# Nanobody substitutions against a putative pterin-4-alpha-carbinolamine dehydratase

The target, from Chlorobiales, had this sequence, which may be one domain of the protein: MKTPLLSDSEIQQQLASLNGWTINGTVLEKKFSFVYKQGEPSPFMRGLFLVERIASLAEAADHHPDITLTYPAVTVQLTTHDSGGLTEKDFALAKRIDLIG

The starting nanobody was: QVQLQESGGGLVQPGGSLRLSCAASGLEFVIVSMGWFRQAPGKEREFVAMIYWSDGKIDYADSVKGRFTISRDNGKNTVYLQMDSLKPEDTAVYYCAAILDYTGDSDKRQYTNSWGQGTQVTVSS

This is the structural model for those sequences.
């Protein structure tokens, strides 16, 4: 059975509770940017560390984002493909990702 | 860039009233909705109330329904929260939130959110 789509008002309310996420159509996304800091791992390596933590959360939730790792950034994109849009699963995982912080 | 400025917080006795306001300022944004969240010490930020620009719909958290009233100022990017019959459990930092749309393309939503810095409401005898 498919997870129900959220209404537009539910999406607005859920987004309002998150930090730095945007919605583009049916996709909930956040870009994490890294700048070089002397004495710390490179931006790419700090991004990789973040990807690993996000992957662990996604596996536990059985809901997996598209994750893009580039030298200065990690982009996380969430949608519920089987439902054709945004559901509670997307926002629940985004909230847990915000707590990594 | 949009900035949200809250005001109206303070110290009040149980049963009292406060009115919060939040003004959005900046360039090149469309407000889709505005509302209020609150965070008590040791708790997660929770939803309080939200008003939607497109149809004027209003949602309240069950814990405040009947006691709090959200409203907006026509012609201004300002939302108000009238808080009546205040209880000690309403003590929290109250944050204004806005959902913004930076695109003119109605075929796809492109939403971002913005928060204010918060205003303290303390209800104690």
């Amino acid at each position: 059975m498919k997870t129900p789509l959220l209404s537009d008002s539910e999406i607005q309310q859920q987004l309002a509770s998150l930090n730095g996420w945007t919605i583009n159509g049916t996709v909930l996304e956040k870009k994490f940017s890294f700048v070089y800091k002397q004495g710390e791992p490179s931006p790419f390596m700090r991004g990789l560390f973040l990807v690993e933590r996000i992957a662990s959360l996604a596996e536990a939730a059985d809901h997996h984002p598209d994750i893009t790792l580039t030298y200065p950034a990690v982009t996380v994109q969430l949608t519920t493909h089987d439902s054709g849009g945004l559901t509670e699963k997307d926002f629940a995982l985004a909230k847990r990702i915000d707590l990594i912080g | 860039q949009v900035q949200l400025q809250e005001s109206g917080g303070g110290l009040v006795q149980p049963g009292g009233s406060l009115r919060l306001s939040c003004a959005a300022s900046g360039l090149e944004f469309v407000i889709v909705s505005m509302g209020w969240f609150r965070q008590a010490p040791g708790k997660e930020r929770e939803f309080v109330a939200m008003i939607y620009w497109s149809d004027g719909k209003i949602d309240y958290a069950d814990s405040v329904k009947g006691r709090f009233t959200i409203s907006r100022d026509n012609g201004k990017n300002t939302v108000y929260l009238q808080m009546d019959s205040l209880k000690p459990e309403d003590t929290a930092v109250y944050y204004c939130a806005a959902i913004l749309d930076y695109t003119g393309d109605s075929d796809k939503r492109q939403y971002t959110n913005s928060w204010g810095q918060g205003t303290q409401v303390t209800v104690s005898s």

The site comprised a target helix carrying D8, S9, Q12, Q13, L15, A16 and S17, a loop from L18 to W21, and a strand from T22 to N24 followed by G25. The binder's CDR1, CDR2 and framework faced the helix, while CDR3 also paired with the strand. Numbering is sequential along each chain; below, residues up to 25 are the target's, and those from 30 onward the binder's.

Every structure and binding outcome here was computed, not measured. Each candidate was built on, and compared with, the best design so far, the incumbent.

## The target's strand and helix face

K108T/Q110R was a better predicted binder and became the incumbent. In CDR3, K108 had made no steady contact, whereas T108 brushed N24 and G25. R110 packed against N24, which Q110 had only grazed. Arginine's longer side chain may have covered the strand better, though neither substitution was tested alone.

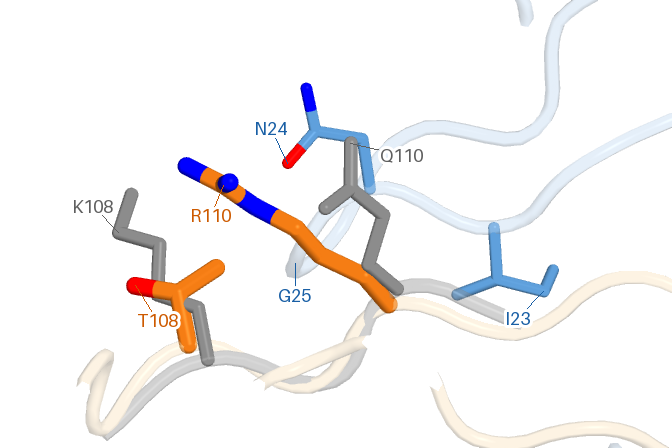
K108T/Q110R beside target I23, N24 and G25, with old side chains gray, new ones orange and target residues blue. These views use one predicted model apiece and draw its polar contacts as dashes; the discussion ignores those that don't recur across predictions.

V32A sharply lowered predicted affinity. This CDR1 valine had only skimmed Q12, and alanine made no steady contact. In CDR2, M50 lost its packing on Q12 and K57 its hydrogen bond to S9, suggesting an indirect effect.

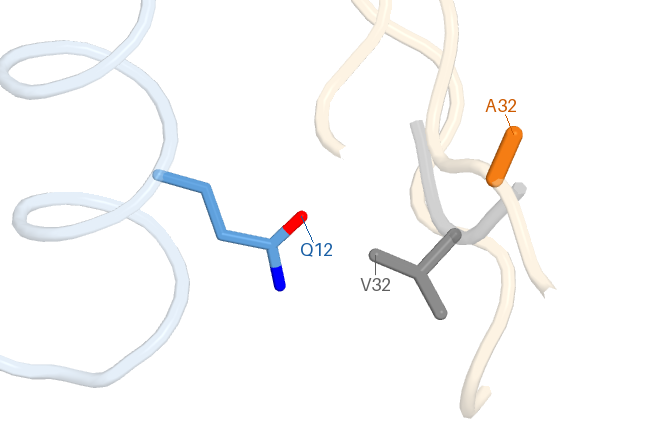
V32A near target Q12.

S33L/Y111I was a much poorer predicted binder. Leucine could not reproduce the hydrogen bond from S33, in CDR1, to Q12. In CDR3, I111 kept the backbone bond to I23 and packed on L15, but gave up tyrosine's hydrogen bond to D8 and its packing on D8, Q12 and I23. F47, M50 and Y52 also lost helix contacts.

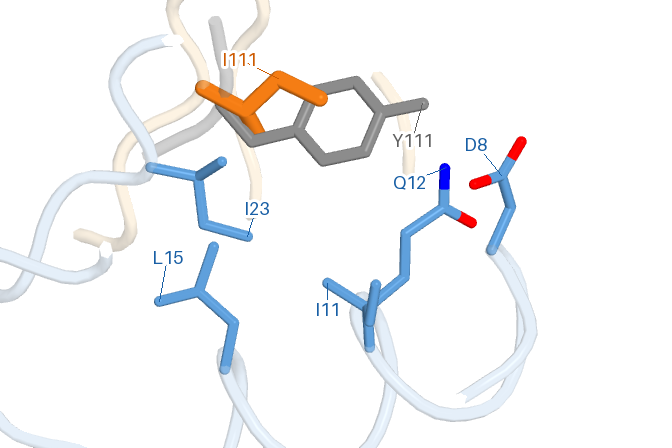
Y111I among target D8, I11, Q12, L15 and I23.

I99Y/Y102W/R110N, all in CDR3, was predicted to be very harmful and yielded no reliable pose. I99 had rested on Q12, L15 and A16, Y102 had grazed T22 and I23, and R110 had covered N24. Tyrosine may have been too bulky against the helix, but the cause was not isolated.

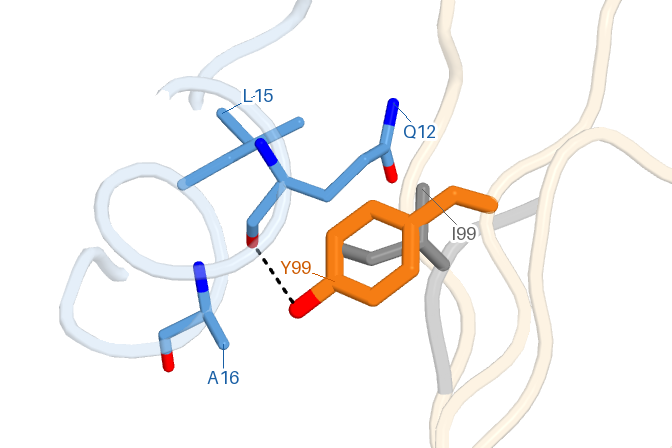
I99Y facing target Q12, L15 and A16.

Y111L raised predicted affinity and was carried forward. Leucine retained the backbone bond and packing with I23, and N113 regained packing on L15, lost with the first candidate. Tyrosine's contacts with D8 and Q12 were evidently dispensable. Leucine may have fitted better beside hydrophobic I23, although the related isoleucine had fared badly when paired with S33L.

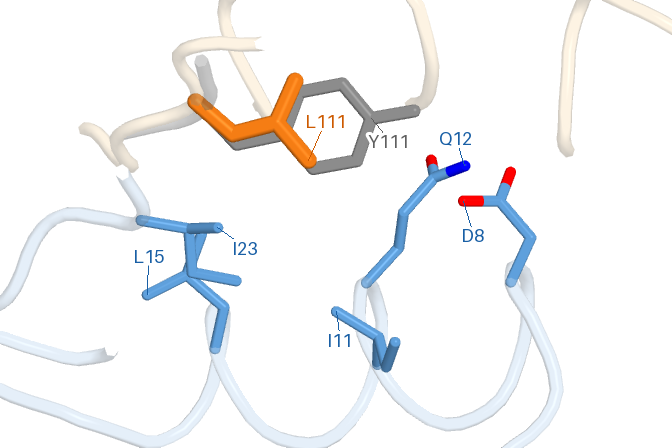
Y111L among target D8, I11, Q12, L15 and I23.

## Both ends of the target helix

Y52N/R110L/N113M was expected to reduce affinity greatly, and its pose was uncertain. In CDR2, Y52 had packed on S9 and Q12 and bonded to the S9 backbone. In CDR3, R110 had lain on N24, and N113 had bonded to the backbone of L15 and L18. Backbone groups exposed at a helix end suit an amide partner, which methionine cannot supply.

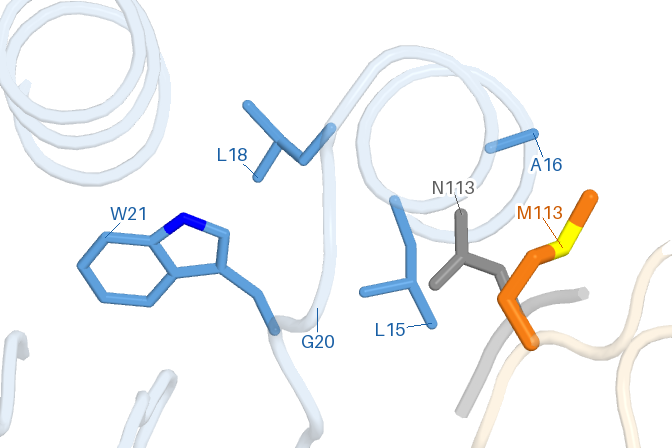
N113M beside target L15, A16, L18, G20 and W21.

With V32A/S33D/T112A, predicted affinity fell steeply and no dependable pose emerged. Besides shortening V32 near Q12, it placed a charge at the serine that bonded to Q12 and trimmed the CDR3 threonine that packed on T22. Any of these could have contributed.

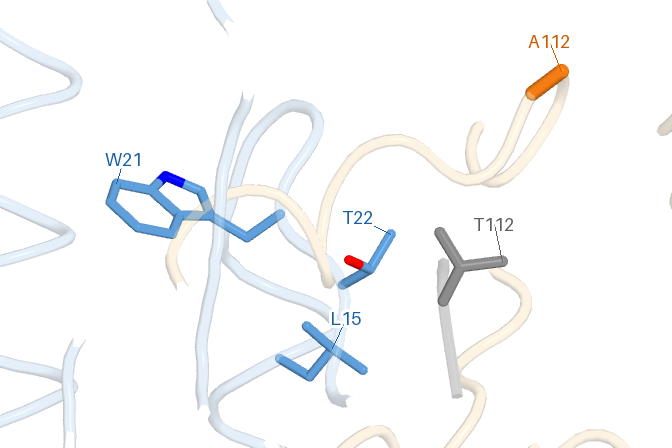
T112A, laid onto the incumbent's pose, near target L15, W21 and T22.

Y52R/R110Y/N113Y was a far poorer predicted binder, also without a settled pose. It replaced the side chains contacting S9, N24 and the helix end. A tyrosine ring probably could not mimic N113's compact hydrogen bonding, though the other substitutions confounded that reading.

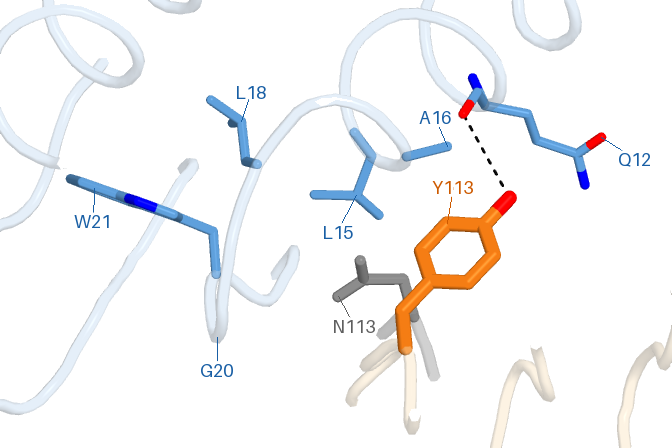
N113Y near target Q12, L15, A16, L18, G20 and W21.

For S33M/Y52H, predicted affinity was much lower. M33 packed on Q12 in place of serine's hydrogen bond, and the shorter H52 held none of tyrosine's contacts with S9 and Q12. F47 and M50 lost helix packing too, suggesting that this whole patch had loosened.

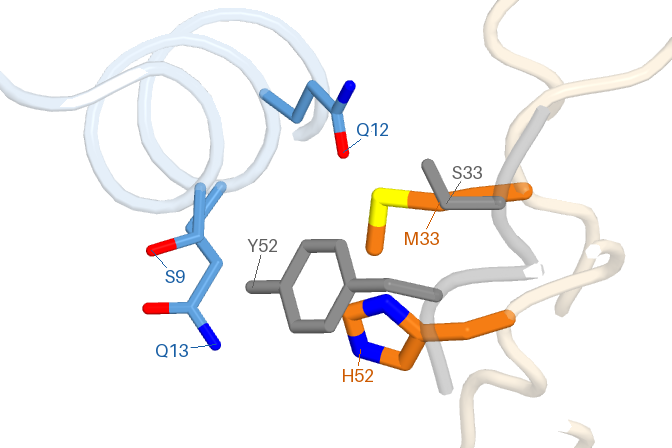
S33M/Y52H facing target S9, Q12 and Q13.

I99L/Y102R/L111Q was predicted to be severely harmful, and the complex could not be modelled with confidence. It shifted the side-chain branching against Q12, L15 and A16, added a charge near T22, and put a polar amide where leucine had packed on I23. That last exchange may have cost hydrophobic contact.

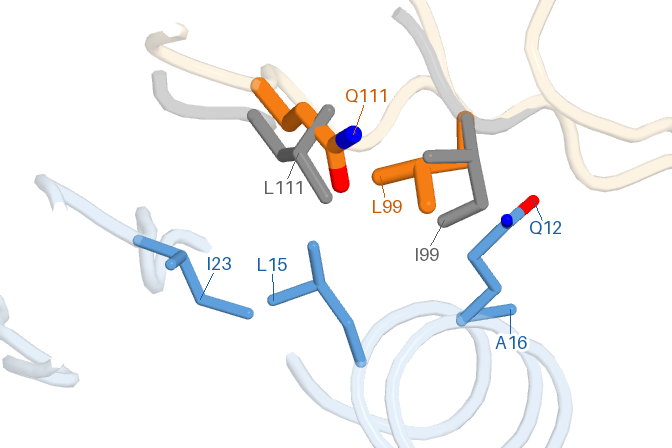
I99L and L111Q, laid onto the incumbent's pose, with target Q12, L15, A16 and I23.

V32A, now alongside L111, made a much poorer predicted binder. The faint contact with Q12 vanished. Y52 exchanged its bond to the S9 backbone for one to Q13, and M50 lost its packing on Q12 and Q13, again pointing to rearranged neighbors.

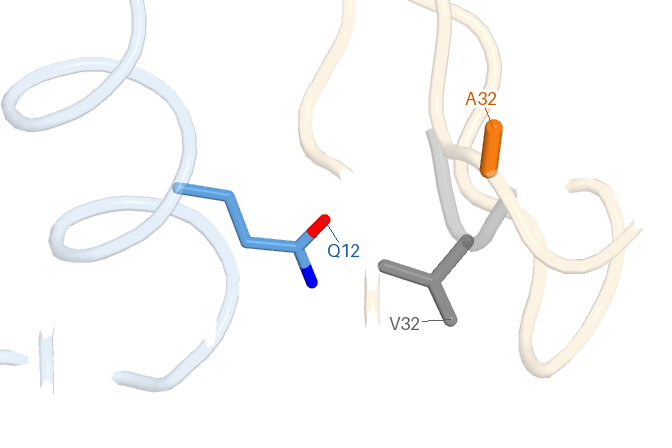
V32A beside target Q12.

## Target D8 and the strand edge

T108H/R109T was expected to reduce affinity substantially. H108 lost threonine's light touch on N24 and G25. T109 preserved the backbone bond to G25, but a short, neutral side chain could not replace arginine's salt bridge with D8. M50 also left Q12.

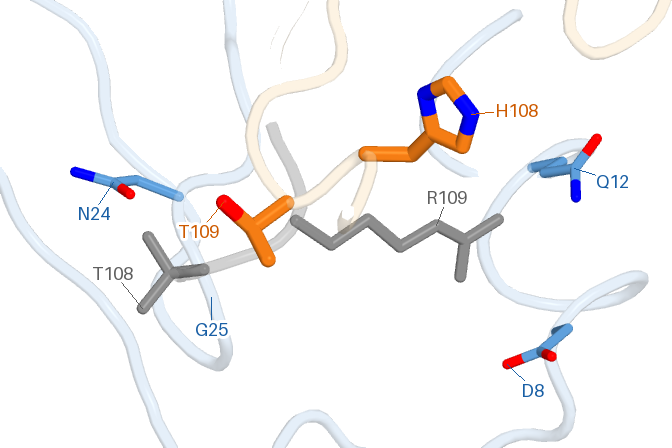
T108H/R109T with target D8, Q12, N24 and G25.

R109S alone lowered predicted affinity, though less drastically. Again the G25 backbone bond survived and the salt bridge disappeared, and R110 stopped packing on N24. Both variants at 109 were consistent with acidic D8 favoring a long, positively charged partner.

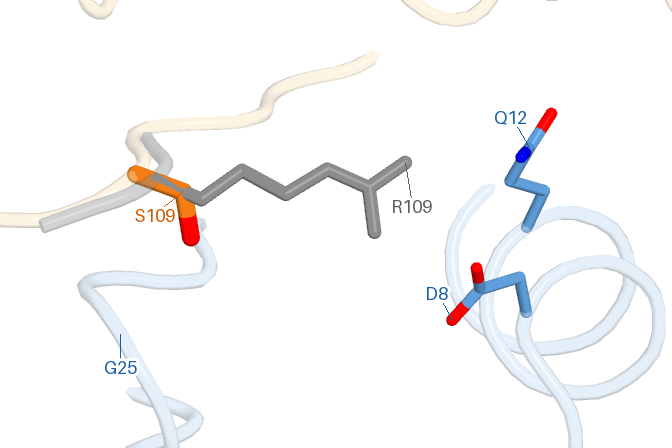
R109S with target D8, Q12 and G25.

D59E/L111F was a far poorer predicted binder whose pose remained unresolved. D59, in CDR2, had only brushed Q13, while L111 had packed on I23. A rigid ring might have crowded the strand, but tyrosine had been accommodated there, so size alone did not explain the result.

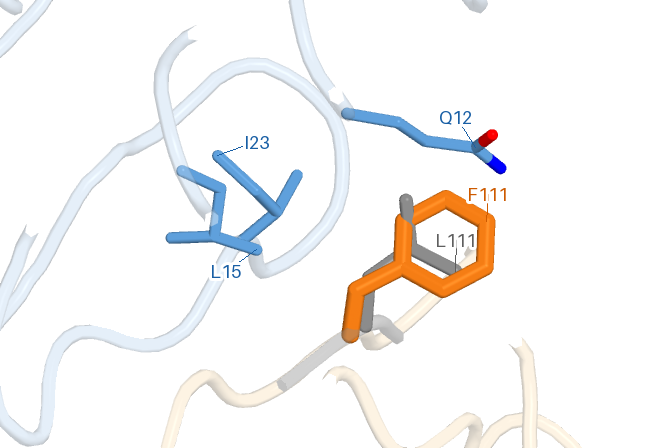
L111F near target Q12, L15 and I23.

## Around target Q12 and T22

With Y52D/Y102L, predicted affinity fell. D52 merely grazed Q12, lacking the ring and reach that had let tyrosine engage S9, and L102 lost a faint contact with T22. M50's packing on Q12 and Q13 and K57's bond to S9 also disappeared, suggesting that Y52 helped organize CDR2.

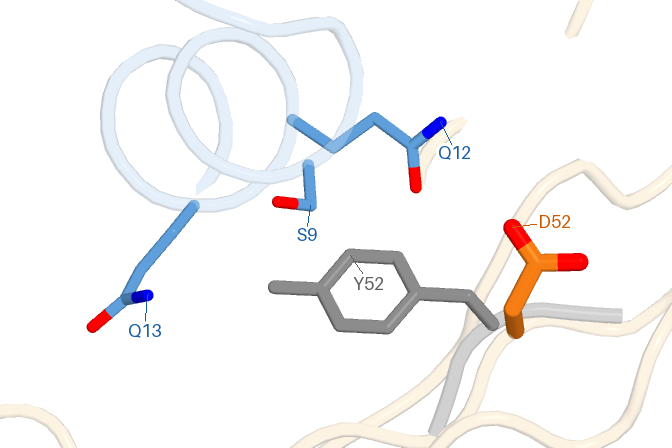
Y52D facing target S9, Q12 and Q13.

I99M/Y102Q/L111F was predicted to be strongly harmful and gave no trustworthy pose. Flexible methionine replaced the branched residue on the helix, glutamine the ring near T22, and phenylalanine the leucine on I23. Their separate effects could not be distinguished.

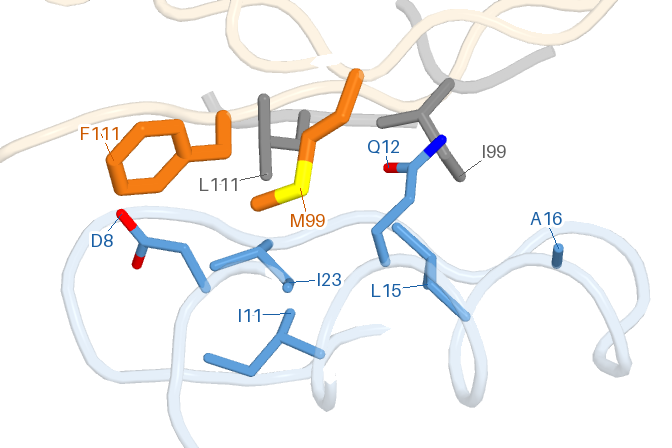
I99M and L111F with target D8, I11, Q12, L15, A16 and I23.

V30P/I99V/T112S was expected to enhance affinity and became the incumbent. Neither residue at CDR1 position 30 made steady contact. V99 kept isoleucine's packing on Q12 and A16 but released L15, and S112 only brushed L15, W21 and T22, where threonine had packed on T22. Meanwhile, Y102 settled onto T22 and N113 added a bond to the A16 backbone. Smaller side chains may have let CDR3 sit closer, or proline may have stiffened CDR1.

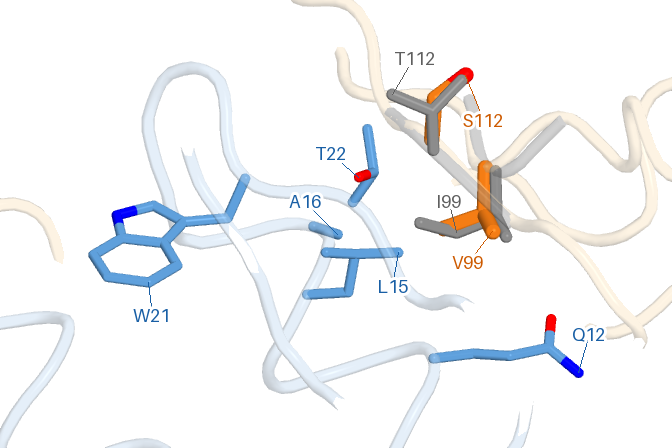
I99V and T112S with target Q12, L15, A16, W21 and T22.

For S33I/D59S/S112T, predicted affinity was far lower. I33 traded the hydrogen bond to Q12 for packing, S59 still only grazed Q13, and T112 restored packing on T22. F47 lost Q13, while M50 and Y52 lost Q12. Leucine and methionine at 33 had accompanied similar losses, hinting that larger hydrophobic residues displaced their neighbors.

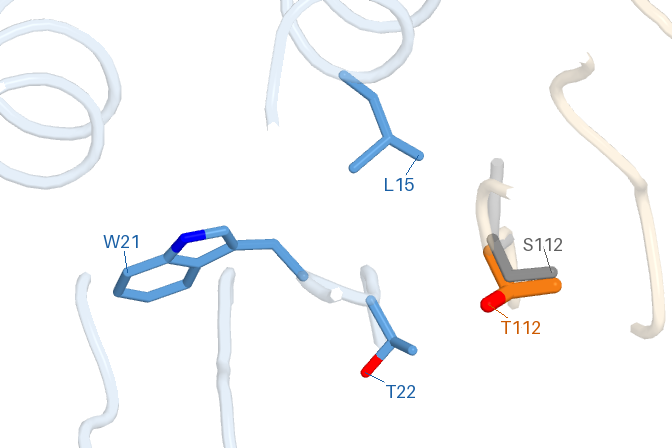
S112T near target L15, W21 and T22.

V32A on this incumbent was predicted to be harmless, leaving affinity about the same, and was not retained. Alanine grazed Q12 as valine had, and only Y102's packing on T22 was lost. M50 kept its helix contacts this time, so the cost of V32A apparently depended on the surrounding sequence.

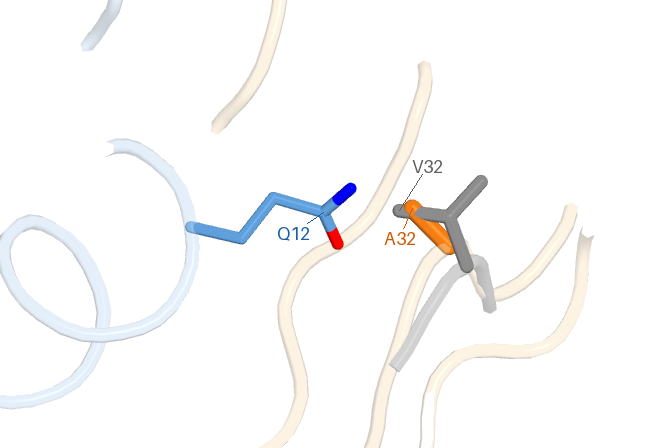
V32A next to target Q12.

## The whole interface

The best design carried V30P/I99V/K108T/Q110R/Y111L/T112S. It was a far better predicted binder than the start, with a confidently modelled interface.

Its sequence was: QVQLQESGGGLVQPGGSLRLSCAASGLEFPIVSMGWFRQAPGKEREFVAMIYWSDGKIDYADSVKGRFTISRDNGKNTVYLQMDSLKPEDTAVYYCAAVLDYTGDSDTRRLSNSWGQGTQVTVSS

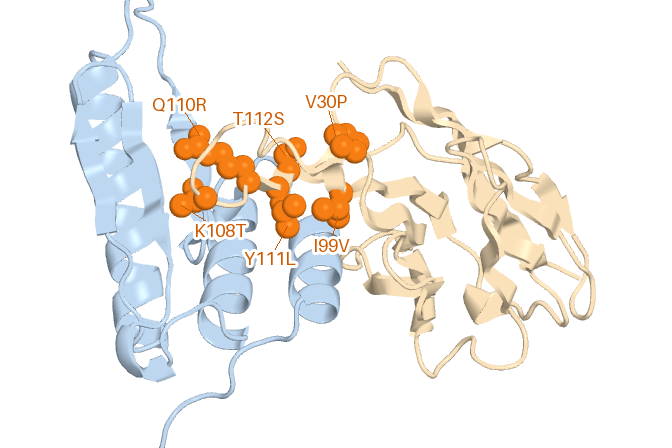
The final complex, with the target pale blue, the binder pale orange and side chains differing from the start as orange spheres.

Along the target helix, the predictions favored a small hydrogen-bonding serine at binder position 33 and a compact branched residue at 99, both meeting Q12. Y52 and K57 bonded to S9, while F37, F47, M50 and W115 packed along the helix face. At its end, N113 and W115 supplied hydrogen bonds to the target backbone.

Along the strand, they favored backbone pairing with I23 and G25, leucine at 111 against I23, and arginine at 109 reaching D8. T108 and R110 engaged N24, and Y102 covered T22. The clearest single-substitution evidence supported L111 and R109.

The predictions argued against removing the charge at 109 and, depending on context, shortening V32. They also disfavored larger residues at 33, replacing Y52 or N113, and exchanging the compact residue at 99 for tyrosine, leucine or methionine, although those lessons came only from combined substitutions.